Nanobody design against a molybdenum cofactor carrier protein

The target is a molybdenum cofactor carrier protein from Verrucomicrobiales, and the sequence used may be one domain of it. Both the structures and the binding outcomes described here were computed; nothing was measured at the bench.

Target sequence: MKRLKVVGVMGCGHQGHEEFSLPLGRMLARLEVHLLTGGGSGVMQSVSEGFHSVAERPGLVLGILPGSHGNGSPVPPEGYPNKYVELVIRTHLPDRGEDGVSILSRNAINITTSDAVIILPGGSGTASEAKLAREFDKPVIGFGGGGSLLNINQAESLAEVEQFLRAAL

The binder is a nanobody, a single antibody domain that reaches its target mainly through three loops, CDR1 to CDR3. Its residues are numbered sequentially along the chain.

Starting nanobody: QVQLQESGGGLVQAGGSLRLSCAASGYTVSTLPHGWYRQAPGKEREFVAAIFRKGSTGYADSVKGRFTISRDNAKNTVYLQMNSLKPEDTAVYYCAAVSYGPPFEEYWGQGTQVTVSS

Modelled complex:
Amino acid sequence: MKRLKVVGVMGCGHQGHEEFSLPLGRMLARLEVHLLTGGGSGVMQSVSEGFHSVAERPGLVLGILPGSHGNGSPVPPEGYPNKYVELVIRTHLPDRGEDGVSILSRNAINITTSDAVIILPGGSGTASEAKLAREFDKPVIGFGGGGSLLNINQAESLAEVEQFLRAAL
Amino acid sequence: QVQLQESGGGLVQAGGSLRLSCAASGYTVSTLPHGWYRQAPGKEREFVAAIFRKGSTGYADSVKGRFTISRDNAKNTVYLQMNSLKPEDTAVYYCAAVSYGPPFEEYWGQGTQVTVSS
Repeated sequence: MKRLKVVGVMGCGHQGHEEFSLPLGRMLARLEVHLLTGGGSGVMQSVSEGFHSVAERPGLVLGILPGSHGNGSPVPPEGYPNKYVELVIRTHLPDRGEDGVSILSRNAINITTSDAVIILPGGSGTASEAKLAREFDKPVIGFGGGGSLLNINQAESLAEVEQFLRAAL
Repeated sequence: QVQLQESGGGLVQAGGSLRLSCAASGYTVSTLPHGWYRQAPGKEREFVAAIFRKGSTGYADSVKGRFTISRDNAKNTVYLQMNSLKPEDTAVYYCAAVSYGPPFEEYWGQGTQVTVSS
């Protein structure tokens, strides 16, 4: 029995960056991988949309969701999951965004679950996930300029992302 | 058995400094990520600082530049150096450690009170 690899995709929670995220999602869907995101909006949603749009695909869209603040509730915040998440994993871990480096953020679980990480453009929450990828020794690459200010190696094309995945997985 | 013991809290005037300690027992401190959290009366517990296994750190925006998390492996202890303290920093400070598993486990200290007077 072959276990599919997991590709984590990180990026802005408010803008989809669809010129990068939609084609990335479609390309990943043709590989023998699951797509993993934090299950929210923006890049998380648009890359999931691209993946979901491919009819014959080996993998699923996974989402590992934050919990709500207070008492560690496993109820996801409003807007989670986005409509393209096929397998939902709930956590009690409420810290996200600016607090994404907290040990009580699901970001560390997203990163440790990923076999490789792709960083699309984003803000401080995305920067924290790039930092965590390095902390946990995960292969990581930027696409569309994601993570460029963090000295993350950059893919110039989807072909380079696929080449990176072939080497990393 | 994993245990965390905070110490070093107290009363300090605004602008002053304190160093909190979190003594770990039952495990080697360098094998888990640790964090400091704080809770003021009537507020939710909030993130302050984190240190991960390889030494990478992170901070809440409200404390960046003023607080430093560190680890002393020989003493099996995590520290929070708090400088330029403000009355808004008044809270109970908790040390935590997490194993991401399997299984996922959270460990918490009892907390130590920090009171910053104006």

The site on the target combines a greasy patch with charged surroundings. Val101, Ile103 and Leu104 lie in a loop, and the helical residues Ala108 and Ile109 add to the patch. Around them sit Glu135, Asp137, Lys131 and His92. In the starting model, the binder's Phe52 (CDR2) packed against Val101, Ile103, Leu132, Glu135 and Phe136, while its Lys54 formed a salt bridge with Asp137. From CDR3, Tyr100 packed on Ala108, Ile109 and Phe136, and Glu106 hydrogen-bonded to His92. This design was the first current lead.

1. The first step made the change G58L in CDR2. The variant is expected to be a far weaker binder, so the starting design remained the current lead. Gly58 had only a marginal contact with the target's Val101. With leucine there, the model no longer settled on a reliable placement, so no new contacts can be read from it. Leucine is much bulkier than glycine, and a likely reason is that this close-fitting spot had no room for it.

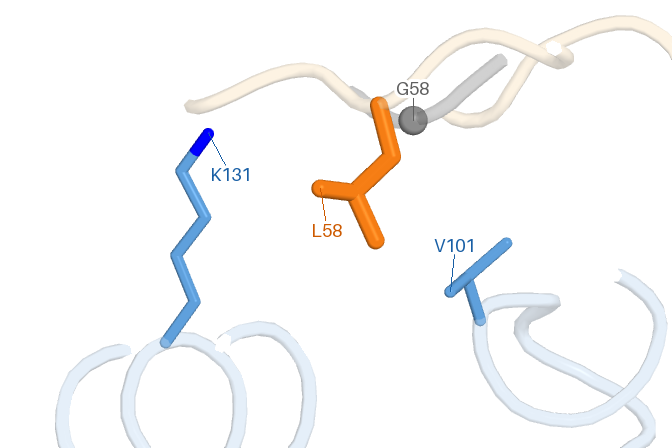
Close-up of G58L, with the old side chain in gray, the new one in orange and the target's Val101 and Lys131 in blue. Dashes in these pictures mark polar contacts in a single prediction; the text follows the consensus of the predictions, so the two can differ.

2. Next came H34L, in CDR1. It is expected to be a weaker binder, a plain loss rather than a large one, and the change was dropped. Both His34 and its leucine replacement only grazed the target's Ile103. Elsewhere, the binder's Arg53 gained a salt bridge with Asp137, while its Tyr100 lost its packing on Ile109. One contact gained and one lost do not settle why the prediction fell.

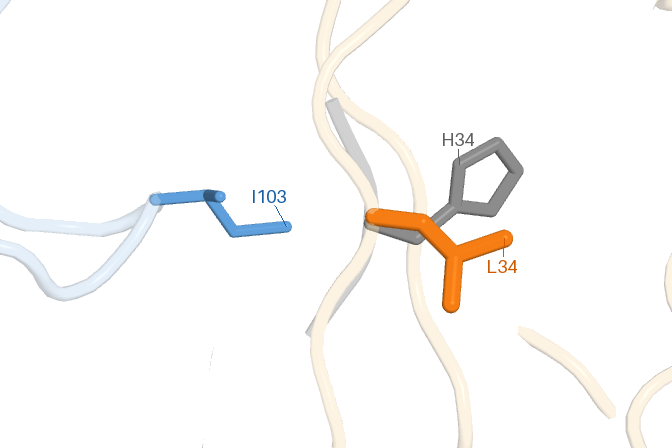
Close-up of H34L beside the target's Ile103.

3. The third step tested V98G in CDR3. This variant is expected to be a far weaker binder than the current lead, which stayed unchanged. Val98 had packed against the target's Ile103, one greasy side chain against another. Glycine has no side chain to offer in its place, and the modelled complex lost its dependable arrangement. The missing hydrophobic contact probably contributed.

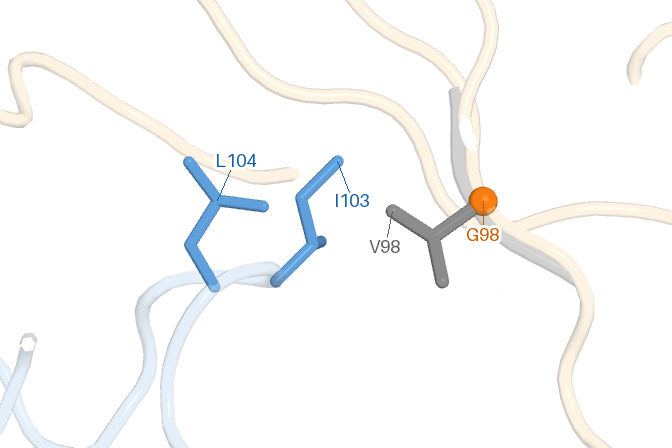
Close-up of V98G, the variant laid onto the earlier design's pose, with the target's Ile103 and Leu104.

4. In the fourth step the change was G35N, at the end of CDR1. It is expected to be a far weaker binder, and it was not kept. Gly35 sat at the edge of contact with the target's Ile103. Asparagine brought a larger, polar side chain towards a hydrophobic neighbour, and the model could not place the binder with confidence. Size, polarity or both may be to blame; this single variant cannot separate them.

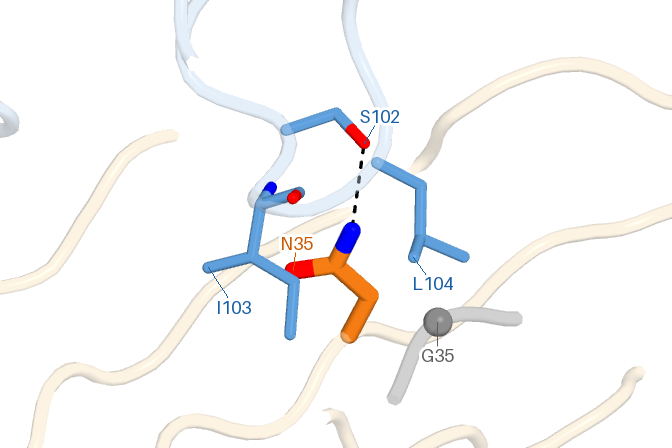
Close-up of G35N, with the target's Ser102, Ile103 and Leu104.

5. Step five introduced A50I at the start of CDR2. The result is expected to be a far weaker binder, leaving the current lead in place. Ala50 had touched the target's Val101 and Ile103 only lightly. Isoleucine is also hydrophobic, so greasiness alone was evidently not enough here: the predicted placement became unreliable. The difference in size is the more likely problem.

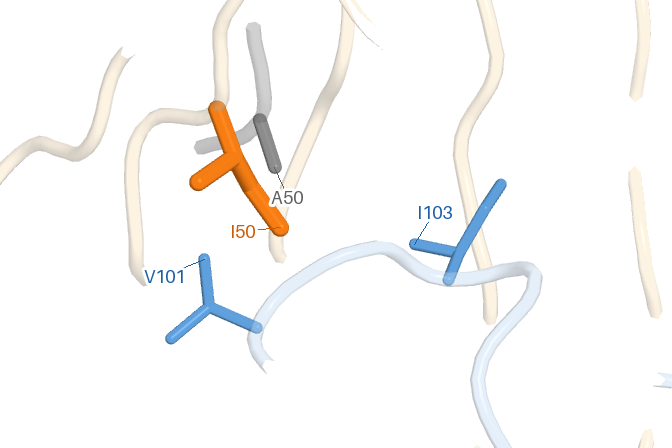
Close-up of A50I, with the target's Val101 and Ile103.

6. The same position was then changed the other way, with A50G. This too is expected to be a far weaker binder, and alanine was retained. Glycine removed the small methyl group that had sat near the target's Val101 and Ile103, and again no trustworthy placement emerged. Taken with A50I, this suggests that the position is sensitive to size in both directions, with alanine the best fit of the three residues modelled.

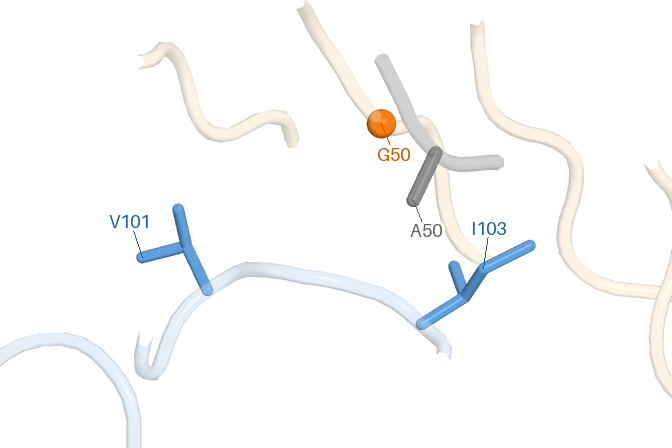
Close-up of A50G, with the target's Val101 and Ile103.

7. The seventh step made the change T57Y in CDR2. It is expected to be a stronger binder, and Tyr57 was carried forward in a new current lead. Residue 57 hydrogen-bonded to the target's Lys131 through its own backbone, both before and after the change. The new tyrosine side chain made no listed contact with the target, so the contacts do not explain the gain.

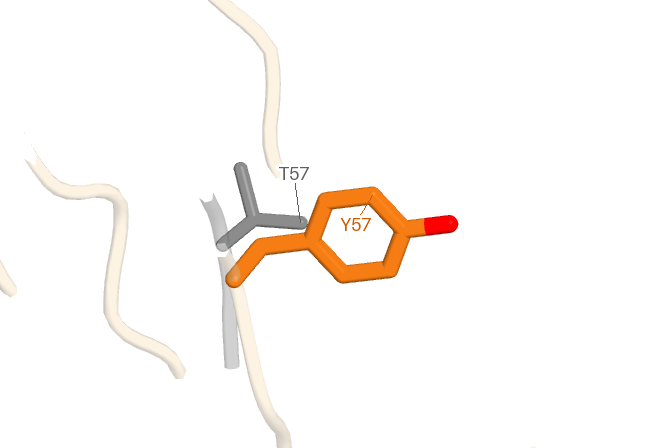
Close-up of T57Y, where no target residue is close enough to be drawn.

8. With Tyr57 in place, the next change was K54A, also in CDR2. The variant is expected to be a far weaker binder, so Lys54 stayed. Lysine had packed on the target's Glu135 and formed a salt bridge with Asp137; alanine kept only the backbone hydrogen bond to Glu135. The binder's Phe52 also lost its packing on Phe136, and Tyr57 its backbone bond to Lys131. Losing a positive charge that faced an acidic patch is a probable cause.

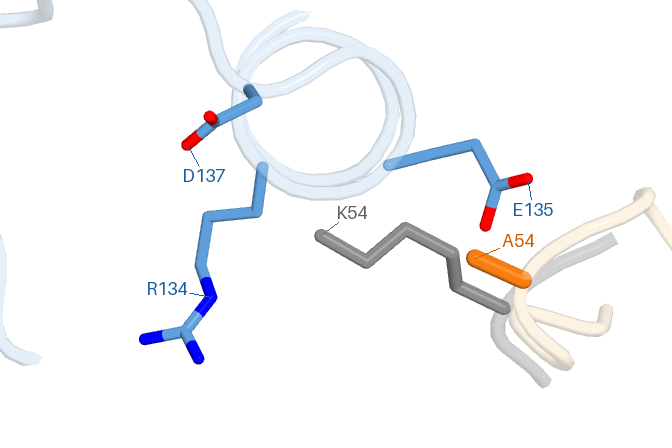
Close-up of K54A, with the target's Arg134, Glu135 and Asp137.

9. Step nine turned to the centre of CDR2 with F52S. It is expected to be a far weaker binder, and the current lead was unchanged. Phe52 had packed across five target residues: Val101, Ile103, Leu132, Glu135 and Phe136. Serine is small and polar, far too short to replace a large aromatic ring, and the model gave no dependable pose. The loss of that broad packing surface is the likely reason.

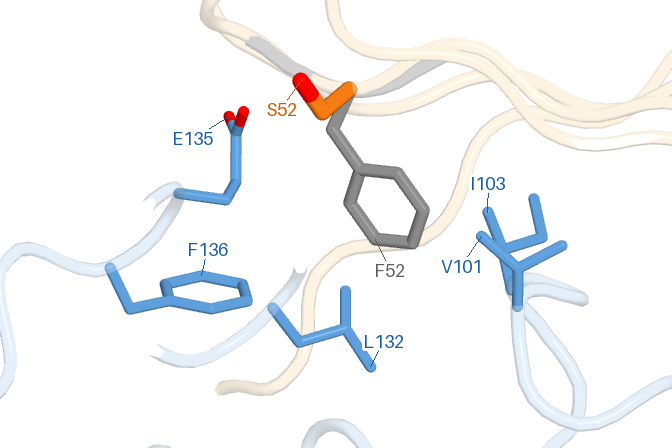
Close-up of F52S, the variant laid onto the earlier design's pose, with the target's Val101, Ile103, Leu132, Glu135 and Phe136.

10. The tenth step placed a different residue at the same position, F52H. This is also expected to be a far weaker binder, and phenylalanine was kept. Histidine is aromatic, but its ring is smaller than the one that had packed on Val101, Ile103, Leu132 and Phe136 of the target. The binder could not be placed reliably. An aromatic ring as such therefore seems insufficient; its size probably matters too.

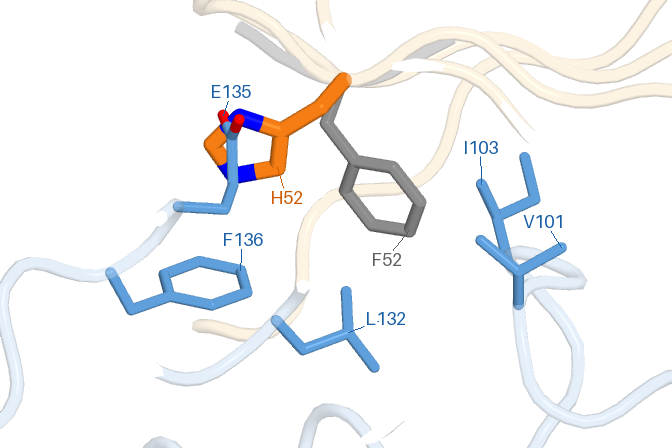
Close-up of F52H, the variant laid onto the earlier design's pose, with the target's Val101, Ile103, Leu132, Glu135 and Phe136.

11. Attention moved to the start of CDR3 with A96V. The variant is expected to be a far weaker binder, and it was set aside. Valine did gain packing on the target's Ile103, which Ala96 had merely brushed. In exchange, the binder's Tyr37 lost both its packing on Ile103 and its hydrogen bond to that residue's backbone, bonding to Asp95 instead, and Tyr57 lost its backbone bond to Lys131. The extra bulk probably displaced better contacts than it made.

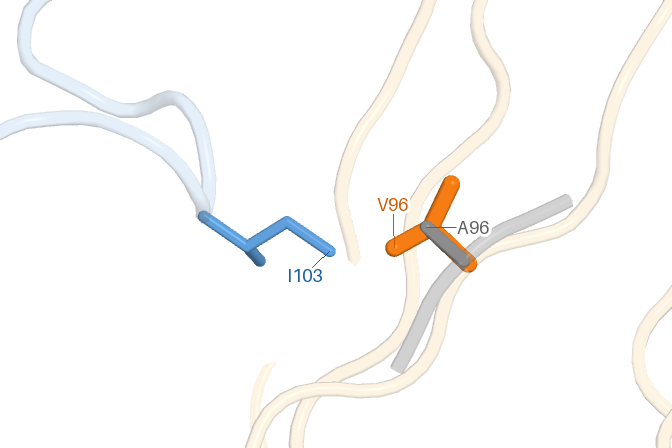
Close-up of A96V beside the target's Ile103.

12. A second change at that position followed, A96E. It is expected to be a far weaker binder as well, so Ala96 remained in the current lead. Glutamate is both larger than alanine and negatively charged, and here it would sit near the hydrophobic Ile103 of the target. No reliable placement was found. Since valine had also fared badly, added size is a reason that fits both variants, with the charge a possible further burden.

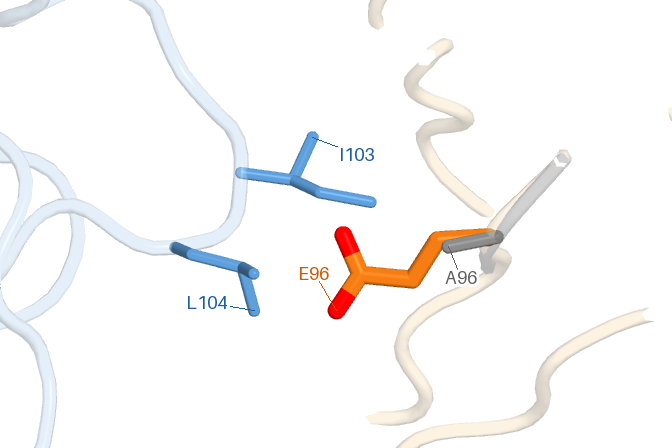
Close-up of A96E, the variant laid onto the earlier design's pose, with the target's Ile103 and Leu104.

13. Step thirteen returned to residue 58 with a smaller replacement, G58A. It is expected to be a far weaker binder, and glycine stayed. Alanine packed on the target's Val101, but the binder's Phe52 lost its own packing on Val101 and Phe136, and Ser56 lost a backbone hydrogen bond to Glu135. Even one added methyl group seems to have been too much, trading several useful contacts for a small one.

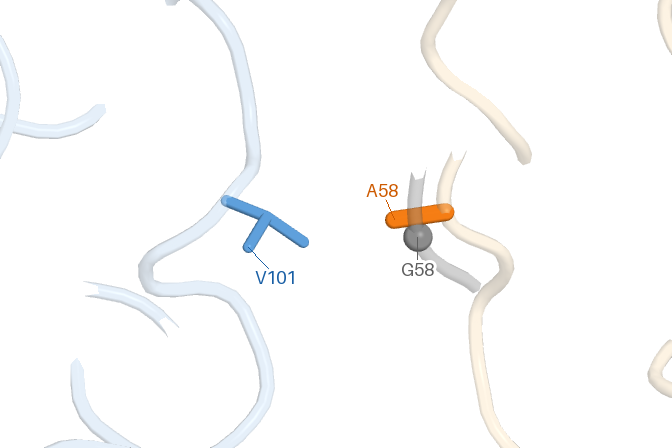
Close-up of G58A beside the target's Val101.

14. The fourteenth step made the change F104Y in CDR3. This is expected to be a stronger binder, and Tyr104 joined Tyr57 in the current lead. Phe104 had packed on the target's His92 and Leu93; tyrosine kept the packing on His92 but not that on Leu93. Tyrosine adds a polar hydroxyl to a similar ring, yet no new hydrogen bond appeared, so the contacts leave the improvement unexplained.

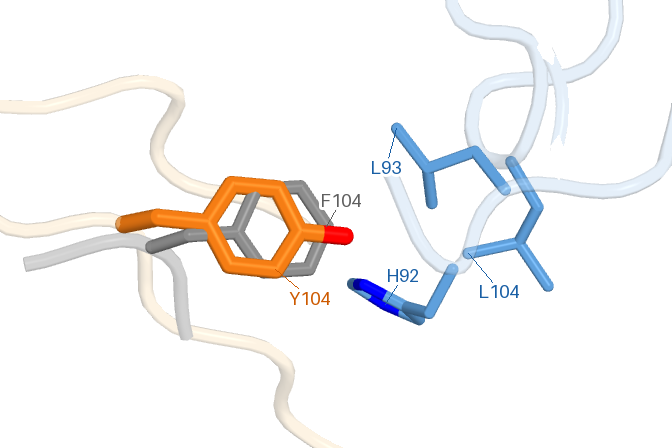
Close-up of F104Y, with the target's His92, Leu93 and Leu104.

15. G58L was then tried again, now in a background carrying Tyr57 and Tyr104. Once more it is expected to be a far weaker binder, and the current lead held. As before, replacing the glycine near the target's Val101 with leucine left the model without a confident placement. The two tyrosines had not made the larger side chain acceptable, which fits the view that bulk is the difficulty here.

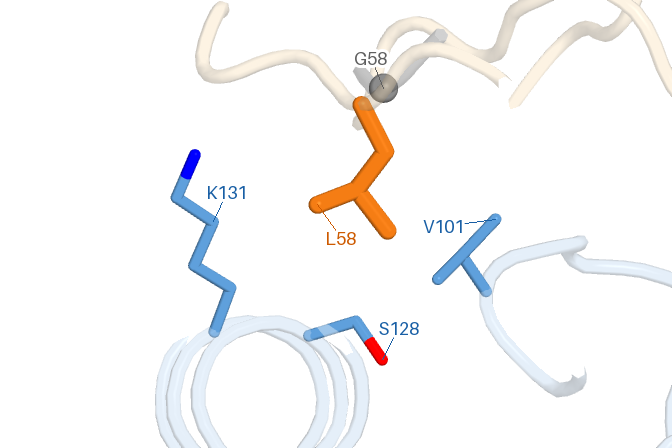
Close-up of G58L in the later background, with the target's Val101, Ser128 and Lys131.

16. The sixteenth step made the change F52Y in CDR2. It is expected to be a stronger binder, and it was accepted. Tyrosine preserved all five of phenylalanine's packing contacts, and its side chain added hydrogen bonds to the backbone of the target's Val101 and Ser102. Nearby, the binder's Ser56 gained packing on Lys131 and Tyr100 on Ile109, while Glu44 lost a hydrogen bond to His69. Keeping the large ring while adding a polar group that found partners probably explains the gain.

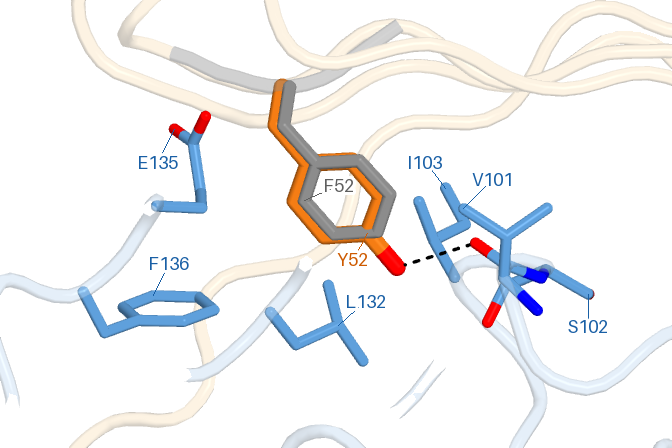
Close-up of F52Y, with the target's Val101, Ser102, Ile103, Leu132, Glu135 and Phe136.

The best design overall was therefore the one from step 16, carrying T57Y, F104Y and F52Y. It is expected to be a far stronger binder than the starting nanobody.

Final nanobody: QVQLQESGGGLVQAGGSLRLSCAASGYTVSTLPHGWYRQAPGKEREFVAAIYRKGSYGYADSVKGRFTISRDNAKNTVYLQMNSLKPEDTAVYYCAAVSYGPPYEEYWGQGTQVTVSS

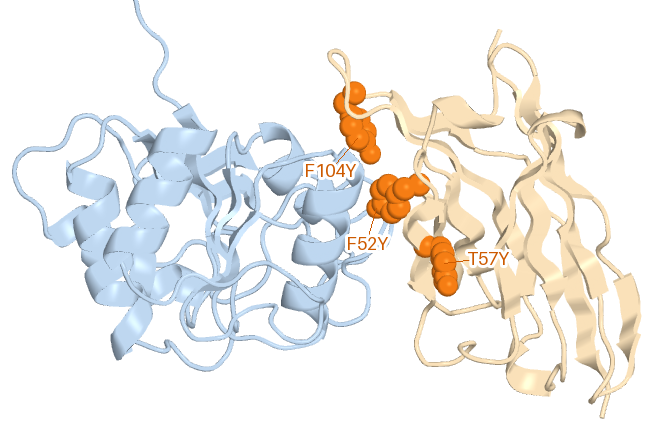
The whole final complex, with the target in pale blue, the binder in pale orange and the side chains that differ from the start as orange spheres.

What this target wants from a binder, as far as the predictions show, is a large aromatic side chain at the centre of CDR2. Position 52 carries much of the interface: it favors a full-sized ring packed on Val101, Ile103, Leu132 and Phe136, and tyrosine's added hydrogen bonds probably make it the preferred choice over phenylalanine, with serine and histidine both disfavored. Beside it, position 54 favors a long, positively charged side chain facing Glu135 and Asp137. In CDR3, valine at 98 is favored over glycine, in keeping with its hydrophobic contact with Ile103.

The predictions also favor leaving the tight spots small. Glycine at 58 and alanine at 96 tolerated none of the larger residues tried, and alanine at 50 did better than either a larger or a smaller one. Glycine at 35 and histidine at 34 were each preferred to the single alternative modelled, which is thinner evidence. Tyrosine is favored at 57 and 104, but for reasons the contacts do not reveal. The main thing to avoid is bulk added beside Val101 or Ile103 for the sake of one more contact: in G58A and A96V, such contacts came at the expense of better ones nearby.